Design review: a nanobody against a Bifidobacterium MazG domain protein

The target is a Bifidobacterium protein annotated as containing the putative catalytic core domain of the NTP pyrophosphohydrolase MazG.

Target sequence: MNKDKRHAVWRESIEKYGKTMQSIVCMEECSELIQAVSKRLRGKPDATDNLAEEMADVTICLYLLKEMYGITDAQLEEWIERKTARQSKRMQADDPFPKKEDK

The binder is a 120-residue nanobody (VHH), with this starting sequence: QVQLVESGGGMVQPGGSLRLSCAASGFTFRDSSMSWVRRAPGKGPEWVSSILAKIRLILYADSVKGRFTISRDNAKNTLYLQMNSLKPEDTALYYCAKIRHLLSGGLLDWGQGTQVTVSS

Folding the sequences together gives this model.
Amino acid sequence: MNKDKRHAVWRESIEKYGKTMQSIVCMEECSELIQAVSKRLRGKPDATDNLAEEMADVTICLYLLKEMYGITDAQLEEWIERKTARQSKRMQADDPFPKKEDK
Amino acid sequence: QVQLVESGGGMVQPGGSLRLSCAASGFTFRDSSMSWVRRAPGKGPEWVSSILAKIRLILYADSVKGRFTISRDNAKNTLYLQMNSLKPEDTALYYCAKIRHLLSGGLLDWGQGTQVTVSS
């Protein structure tokens, strides 16, 4: 299924189920991604491709949120650029972790 | 098959209290995130509260915060909504909802609802 057909299906879900219901679904999918990352950090076995599945769910949710709340791709890209530039400057200037004296 | 049955609704005067229950079956309740959603006459659905199981997070709409308490009993497969200091604007049909994964249809599973009416 190409991108245009996928987007049409996702828009239809907003019209069919409504903004309130789809917003609740998006909150849950974000919580599932948090859990998947936690499992990786805790060293839990991954019997399925759980992390990739939750990343796909959240990717779809980001599209739904943009559509439901009127966020354009240009607005999102502008924020990404600003945040990325700030992060780059901070990494050049700061050591994010204190060093422990071993010797 | 997912089944959700709400109960505990009724008529109450302003300032009163009610406790809603939702009996759940057909899925692993303790692993599922649950919500309360309400629909007032002539209005669309309004999110009330959620309990997100895996990260143990409880969220409330601003309109009910401090008055309503969501809770669950995993041994009884039951979700609760304690409603205190009820107001006429809380009058609605209240639904218990199980959140599905987006790739499983991206839907909520809901019950039939229980009516709460707050009037003098």

The site is helical. Target residues Y17, M21, I24, V25 and M27 offer a largely hydrophobic surface, as do W10, I60, C61 and L64, while E28, E29, E32 and D57 supply negative charge. Numbering runs sequentially along each chain and follows no antibody scheme. All structures and binding effects here are computed, not measured.

In the starting design, the binder's framework covers target T20, M21, I24 and M27. In CDR1, S33 hydrogen bonds to target E28, and in CDR2, K54 forms a salt bridge with target E32. CDR3 reaches across both hydrophobic groups and the acidic residues. Each candidate is built on and compared with the reference, meaning the best design so far, which is initially the starting design.

Candidate 1. When L108E is introduced into the reference, predicted binding holds steady. In CDR3, L108 rests against target M21 and I24, whereas the glutamate finds no lasting partner. The loop's other contacts shift, gaining target W10, M21 and C61 while giving up Y17, E32 and D57, which may offset the loss. The edit is not kept.

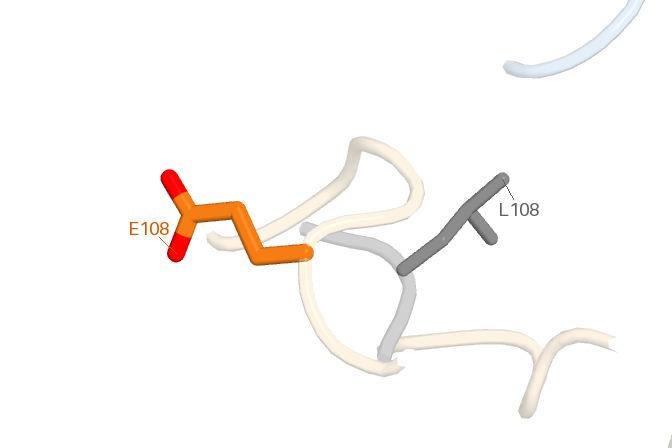
L108E with the old binder laid onto the new pose, the old side chain gray and the new one orange; target residues, blue in close-ups, are too distant to appear here. Each close-up shows one of several predicted models, with close polar atoms joined by dashes; the text counts only contacts that most of the models share.

Candidate 2. The expected effect of L107I on affinity is essentially none. L107 in CDR3 lies against target Y17. Isoleucine is similarly hydrophobic but branches closer to the backbone. The variant cannot be placed reliably on the target, so contacts do not explain the result, and L107 stays.

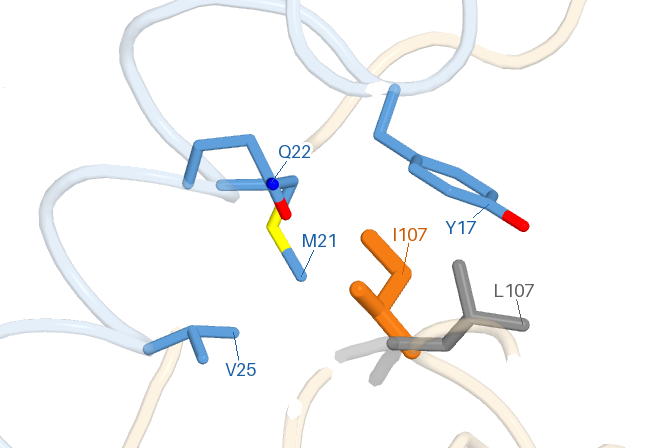
L107I, with target Y17, M21, Q22 and V25.

Candidate 3. With L102F/L107P, the binder is predicted to bind the target more readily. At binder position 102, phenylalanine keeps the leucine's packing against target V25, E29 and I60, trades L64 for C61, and loses the backbone hydrogen bond to E29. P107 keeps target Y17 and adds V25, while binder H101 gains a hydrogen bond to target D57. Proline may stiffen CDR3 while laying its ring on a hydrophobic surface, but the two edits cannot be credited separately. Both enter the reference.

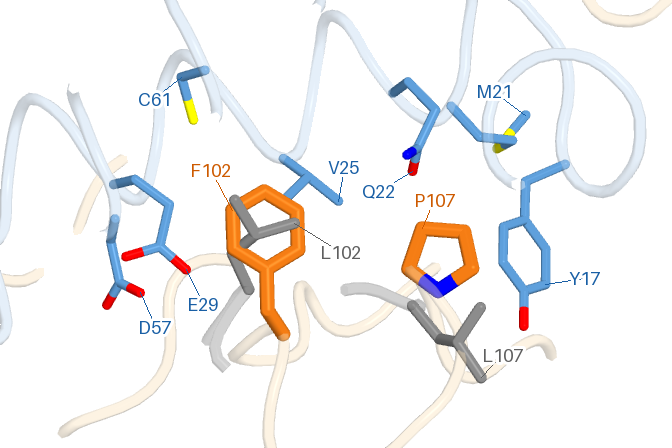
L102F/L107P, with target Y17, M21, Q22, V25, E29, D57 and C61.

Candidate 4. All told, the H101S variant is predicted to bind no differently. H101 in CDR3 sits against target E32 and hydrogen bonds to D57, while the much shorter serine only grazes E29. The histidine's contacts apparently add little, perhaps because water satisfies these acidic groups about as well. The reference keeps H101.

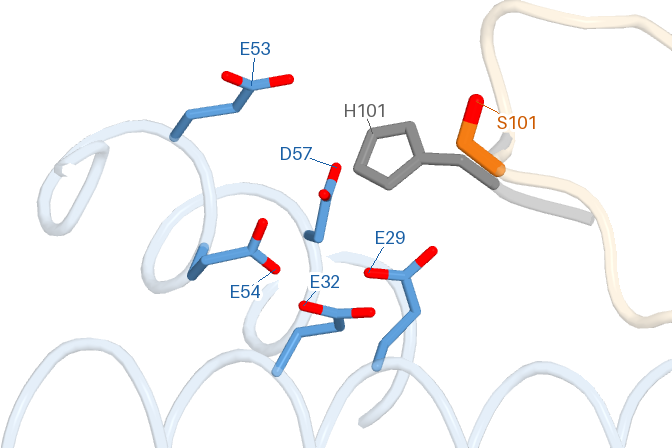
H101S, with target E29, E32, E53, E54 and D57.

Candidate 5. The edit L52Y is favorable for predicted binding. L52 in CDR2 only brushes target M27, E28 and S31, whereas tyrosine settles against M27 and S31. The larger ring plausibly fills space that leucine leaves open. Elsewhere, binder F102 gains target W10, binder K54 loses its packing against target E32, and the hydrogen bond from binder H101 to target D57 disappears. Y52 is carried forward.

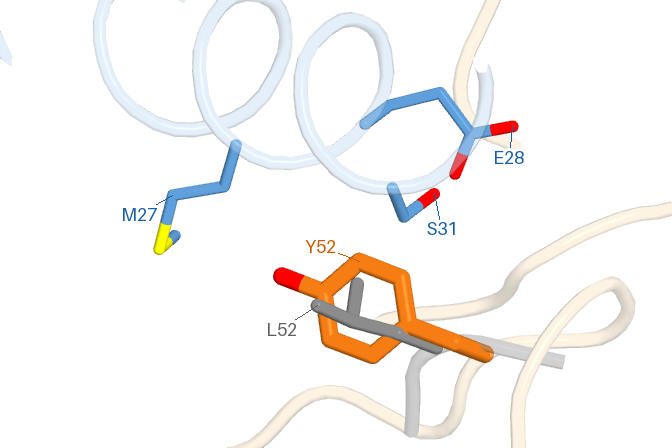
L52Y, with target M27, E28 and S31.

Candidate 6. Benchmarked against the reference, Y52H/L59V ranks far lower for predicted binding. Both edits shrink CDR2 side chains near target M27: Y52 lies against it and S31, and L59 just reaches it. The variant has no dependable pose. Poorer coverage of the methionine is a possible cause, but each edit's share is unknown, and neither is kept.

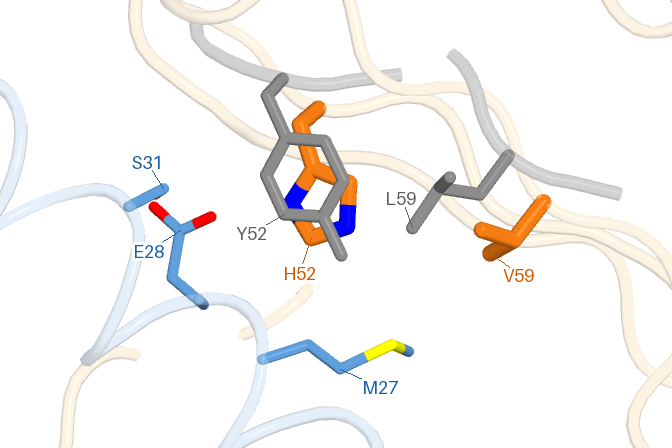
Y52H/L59V, with target M27, E28 and S31.

Candidate 7. When S104E is introduced, modelled binding stays about level. Neither serine nor glutamate makes a lasting target contact from this CDR3 position, which may be why an extra negative charge is tolerated near an acidic site. Binder Y52 shifts from target S31 to E28, and binder K54 gains a salt bridge to that same glutamate, with no net benefit. S104 stays.

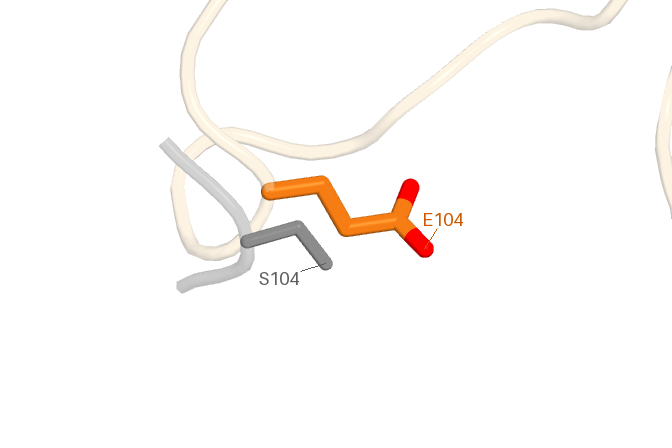
S104E, with no target residue close enough to be drawn.

Candidate 8. The effect of I55T on predicted affinity is detrimental. I55 in CDR2 contacts target S31 and I34. Threonine keeps both and adds a hydrogen bond to S31, and binder Y52 gains contact with target E28. A likely reading is that the hydrogen bond does not repay the loss of nonpolar bulk beside I34 and the cost of taking a hydroxyl out of water. I55 is retained.

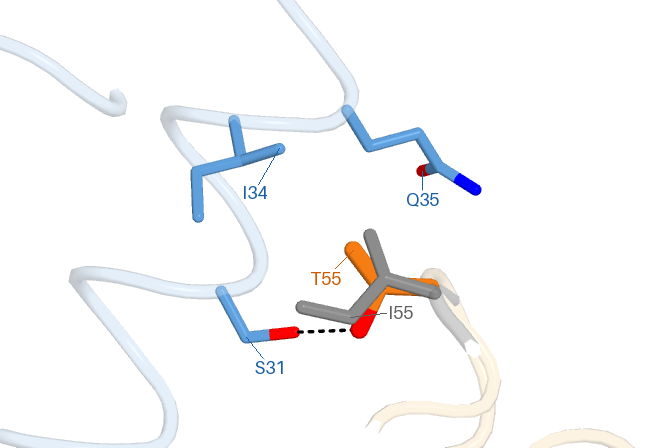
I55T, with target S31, I34 and Q35.

Candidate 9. Carrying L59I/L108D, the binder is expected to bind far less readily. In the reference, L59 skims target M27 and L108 covers target M21 and I24; the variant yields no trustworthy pose. Aspartate seems poorly suited to that hydrophobic patch, yet glutamate is tolerated there in candidate 1, so charge alone is an incomplete explanation. The shorter side chain, the since-altered loop or L59I could each contribute. Both edits are dropped.

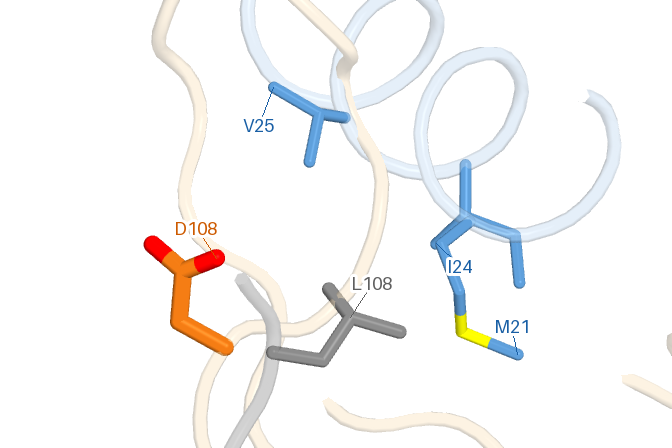
L108D, with the variant laid onto the earlier design's pose beside target M21, I24 and V25.

Candidate 10. Overall, the L103M variant is computed to bind much as the reference does. In this background, neither leucine nor methionine holds a persistent target contact at this CDR3 position. Exchanging one loosely engaged hydrophobic side chain for another appears to change little, and the edit is not adopted.

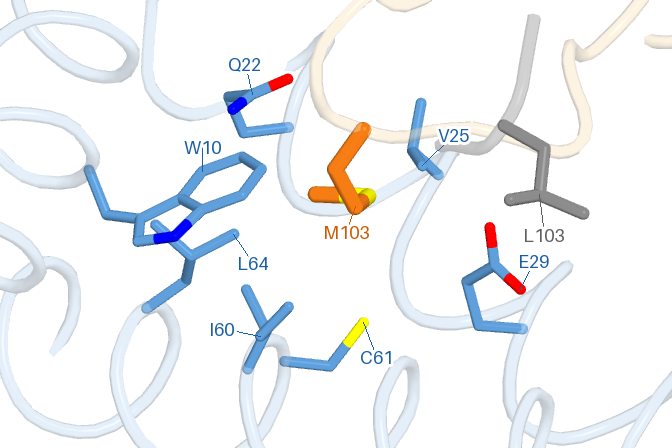
L103M, with the old binder laid onto the new pose beside target W10, Q22, V25, E29, I60, C61 and L64.

Candidate 11. The pair F102K/L108W is neutral for predicted binding. In the current reference, F102 nestles among target W10, V25, E29, D57, I60, C61 and L64, and lysine holds none of these steadily. W108 keeps the leucine's contacts with target M21 and I24 and extends to V25. A gain at 108 may balance a loss at 102, or F102 may matter less than its contacts suggest. The reference is unchanged.

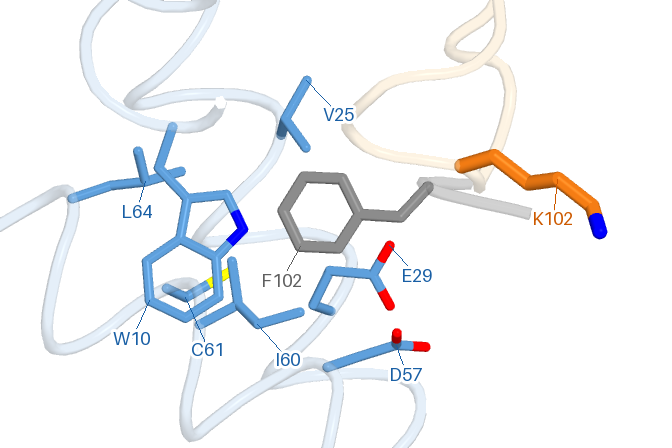
F102K, with target W10, V25, E29, D57, I60, C61 and L64.

Candidate 12. Set against the reference, S50N/L103R ranks about equally for predicted binding. In CDR2, S50 makes only glancing contact with target M27, and asparagine does the same with I24 and M27. R103 forms salt bridges with target E53 and D57, where leucine has no stable partner. The charges are complementary, but desolvating and immobilizing the arginine may cancel the benefit. Neither edit is kept.

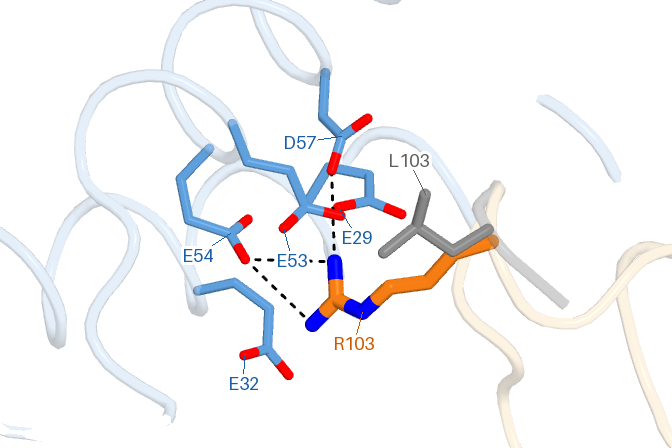
L103R, with target E29, E32, E53, E54 and D57.

Candidate 13. When L59V is introduced alone, predicted binding declines. Valine actually packs against target M27, which leucine hardly reaches, but the surrounding contacts change. In the binder's framework, P45 loses its backbone hydrogen bond to target T20, and W47 loses target M27. Binder Y52 trades target S31 for E28 and a hydrogen bond to the I24 backbone, and binder K54 gains a salt bridge to target E28.

The shorter, branched side chain may reseat the binder at the framework's expense. It could also account for part of the larger loss in candidate 6. L59 stays.

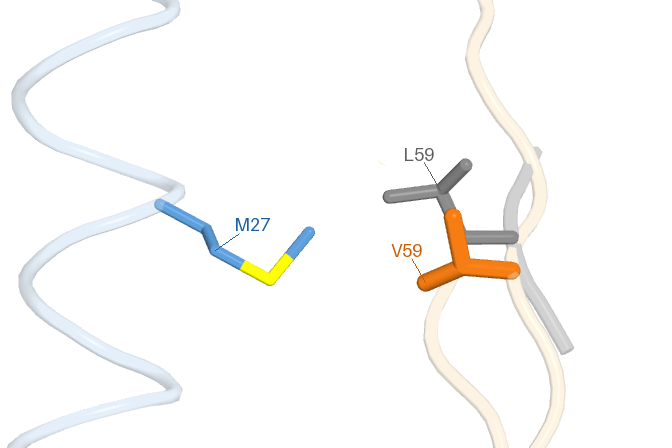
L59V, with target M27.

Candidate 14. The computed effect of F102L/G106P on affinity is beneficial. Returning to L102 restores the backbone hydrogen bond to target E29 and keeps packing against E29, D57, I60 and C61, while giving up W10, V25 and L64. P106 rests on target Y17, which glycine only brushes. In CDR2, Y52 gains target E28, and K54 adds a salt bridge to target E28 and packing against E32.

Replacing a flexible glycine with a proline next to P107 may help preorganize CDR3, although no candidate isolates that edit. Both edits are carried forward.

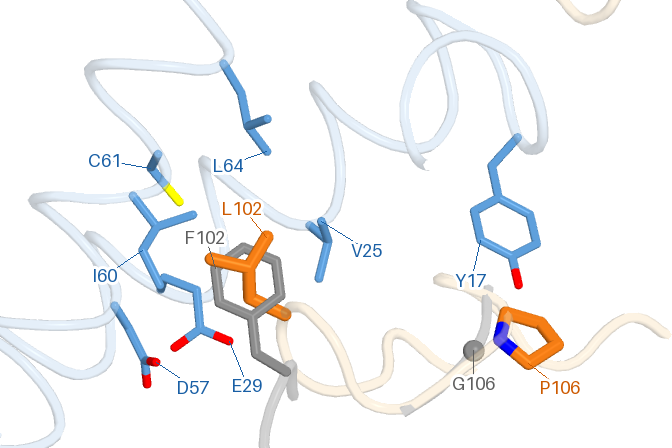
F102L/G106P, with target Y17, V25, E29, D57, I60, C61 and L64.

Candidate 15. With S33R/P106W, the binder is predicted to bind far less readily. The edits replace S33, which hydrogen bonds to target E28, and P106, which lies on target Y17. Arginine might seem to suit a glutamate, and tryptophan a tyrosine, but no reliable pose emerges. Crowding at either position or lost loop rigidity could be responsible. Neither edit is retained.

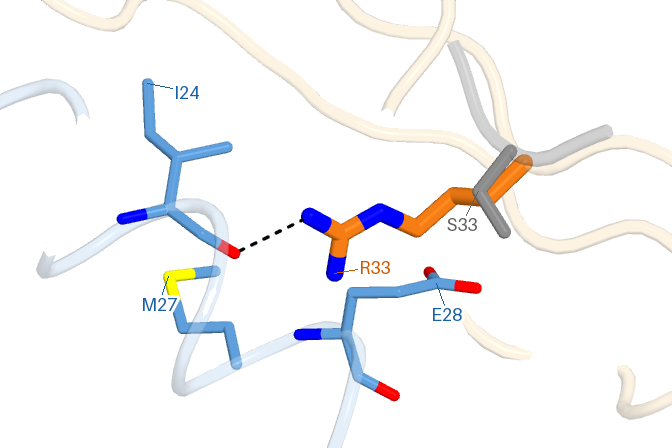
S33R, with target I24, M27 and E28.

Candidate 16. All told, the R100V/P107I variant is expected to bind far more weakly. R100 in CDR3 lightly touches target V25 and E28, while P107 spans target Y17, M21 and V25. The variant's placement is too uncertain to give new contacts. Isoleucine roughly matches leucine in candidate 2, so any cost at 107 more likely reflects losing proline. Removing a positive charge near target E28 may also matter. The reference stands.

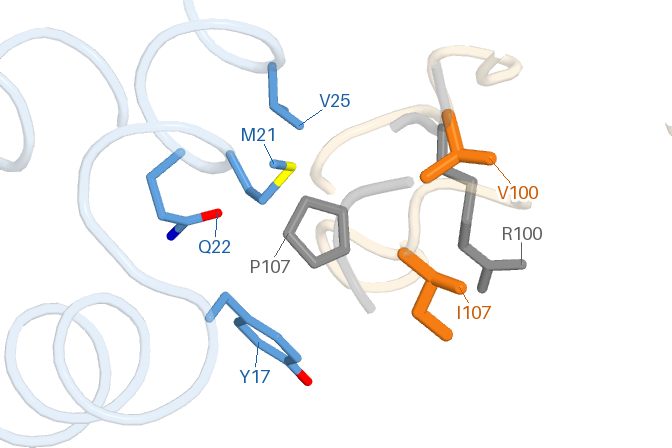
R100V/P107I, with target Y17, M21, Q22 and V25.

Candidate 17. The pair P107A/L108T is strongly unfavorable for predicted binding. Together, P107 and L108 cover target Y17, M21, I24 and V25, and neither smaller replacement keeps a lasting contact. Binder K54 also loses its salt bridges to target E28 and E32 and its packing against E32. This suggests that releasing CDR3 from the hydrophobic patch disturbs CDR2 as well, though the edits' roles are not separated. Both are discarded.

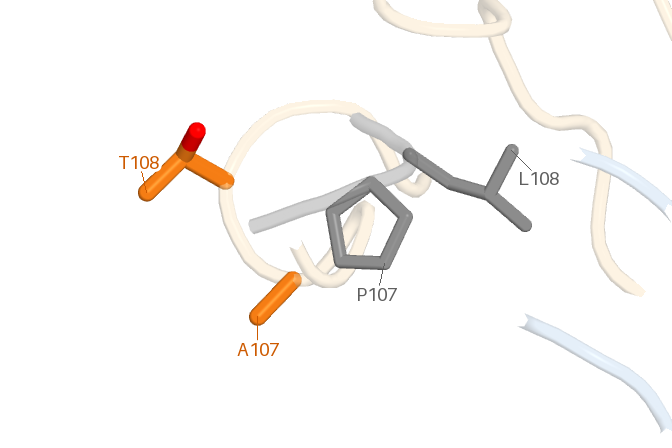
P107A/L108T, with the old binder laid onto the new pose and no target residue close enough to be drawn.

Candidate 18. Compared with the reference, L103S ranks higher for predicted binding. In this version of CDR3, L103 leans on target W10 and I60. Serine only grazes W10, and the neighboring binder residue L102 now packs against that tryptophan. The small side chain may give L102 room to settle. That would fit the lack of gain from bulky methionine and arginine, although those belong to an earlier loop and arginine comes with a second edit. S103 joins the reference.

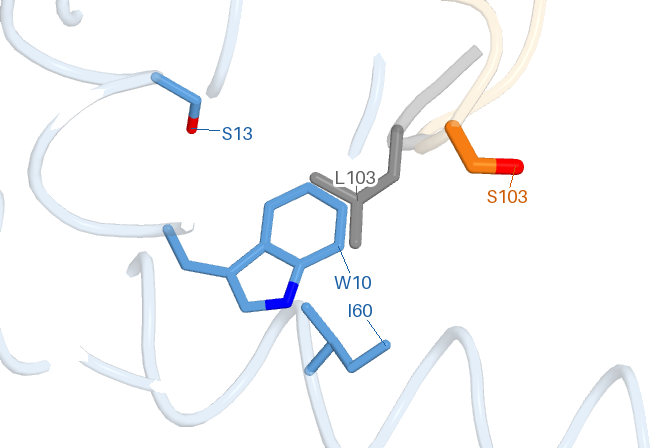
L103S, with target W10, S13 and I60.

Candidate 19. When S32A is introduced, computed binding holds steady. This CDR1 position makes no persistent target contact as serine or alanine, so its hydroxyl appears dispensable. Binder Y52 gains a hydrogen bond to the backbone of target I24 without an overall advantage, and S32 stays.

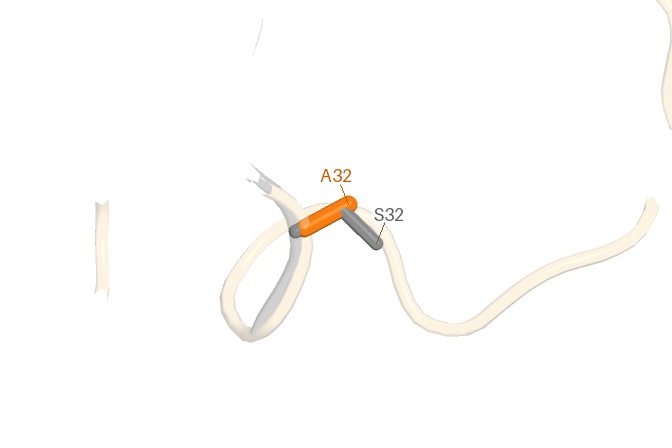
S32A, with no target residue near enough to be shown.

The best design overall is candidate 18, which differs from the start by L52Y/L103S/G106P/L107P, with position 102 back at its original leucine. Its predicted binding is far better than that of the starting design, and its modelled interface is moderately confident.

Final sequence: QVQLVESGGGMVQPGGSLRLSCAASGFTFRDSSMSWVRRAPGKGPEWVSSIYAKIRLILYADSVKGRFTISRDNAKNTLYLQMNSLKPEDTALYYCAKIRHLSSGPPLDWGQGTQVTVSS

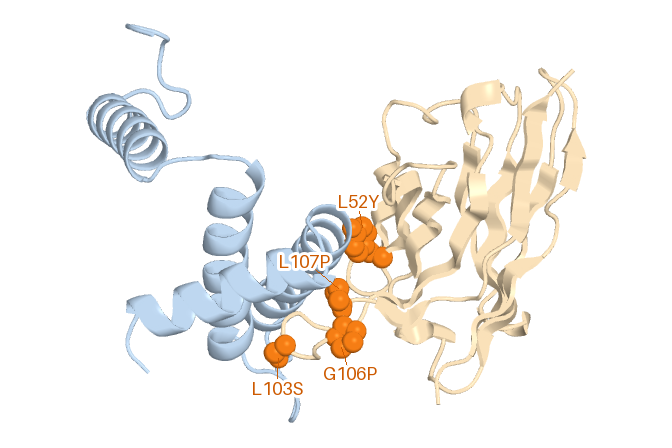
The whole final complex, with the target pale blue, the binder pale orange and the side chains that differ from the start as orange spheres.

The predictions favor a binder that covers target Y17, M21, I24 and V25 with nonpolar side chains on a probably rigid CDR3. Binder P106, P107 and L108 do this, supported by I99 and by framework P45, W47 and W110. Toward target W10, I60 and C61, the favored arrangement is a hydrophobic residue at binder position 102 beside a small serine at 103, although lysine at 102 is tolerated together with W108.

In CDR2, the predictions favor tyrosine at 52 against target M27, nonpolar isoleucine at 55 against target I34, and leucine retained at 59. The best design meets the target's E28, E29 and E32 with a hydrogen bond from binder S33, salt bridges from K54 and a backbone hydrogen bond from L102. Polar contacts from binder positions 101 and 103 toward target D57 bring no evident predicted gain, and positions 32 and 104 tolerate the edits tried.

The single edits to avoid are I55T and L59V, which lower predicted binding despite adding a contact. The largest predicted losses all come from pairs, so blame within each remains uncertain: Y52H/L59V, L59I/L108D, and every pair that removes P106 or P107.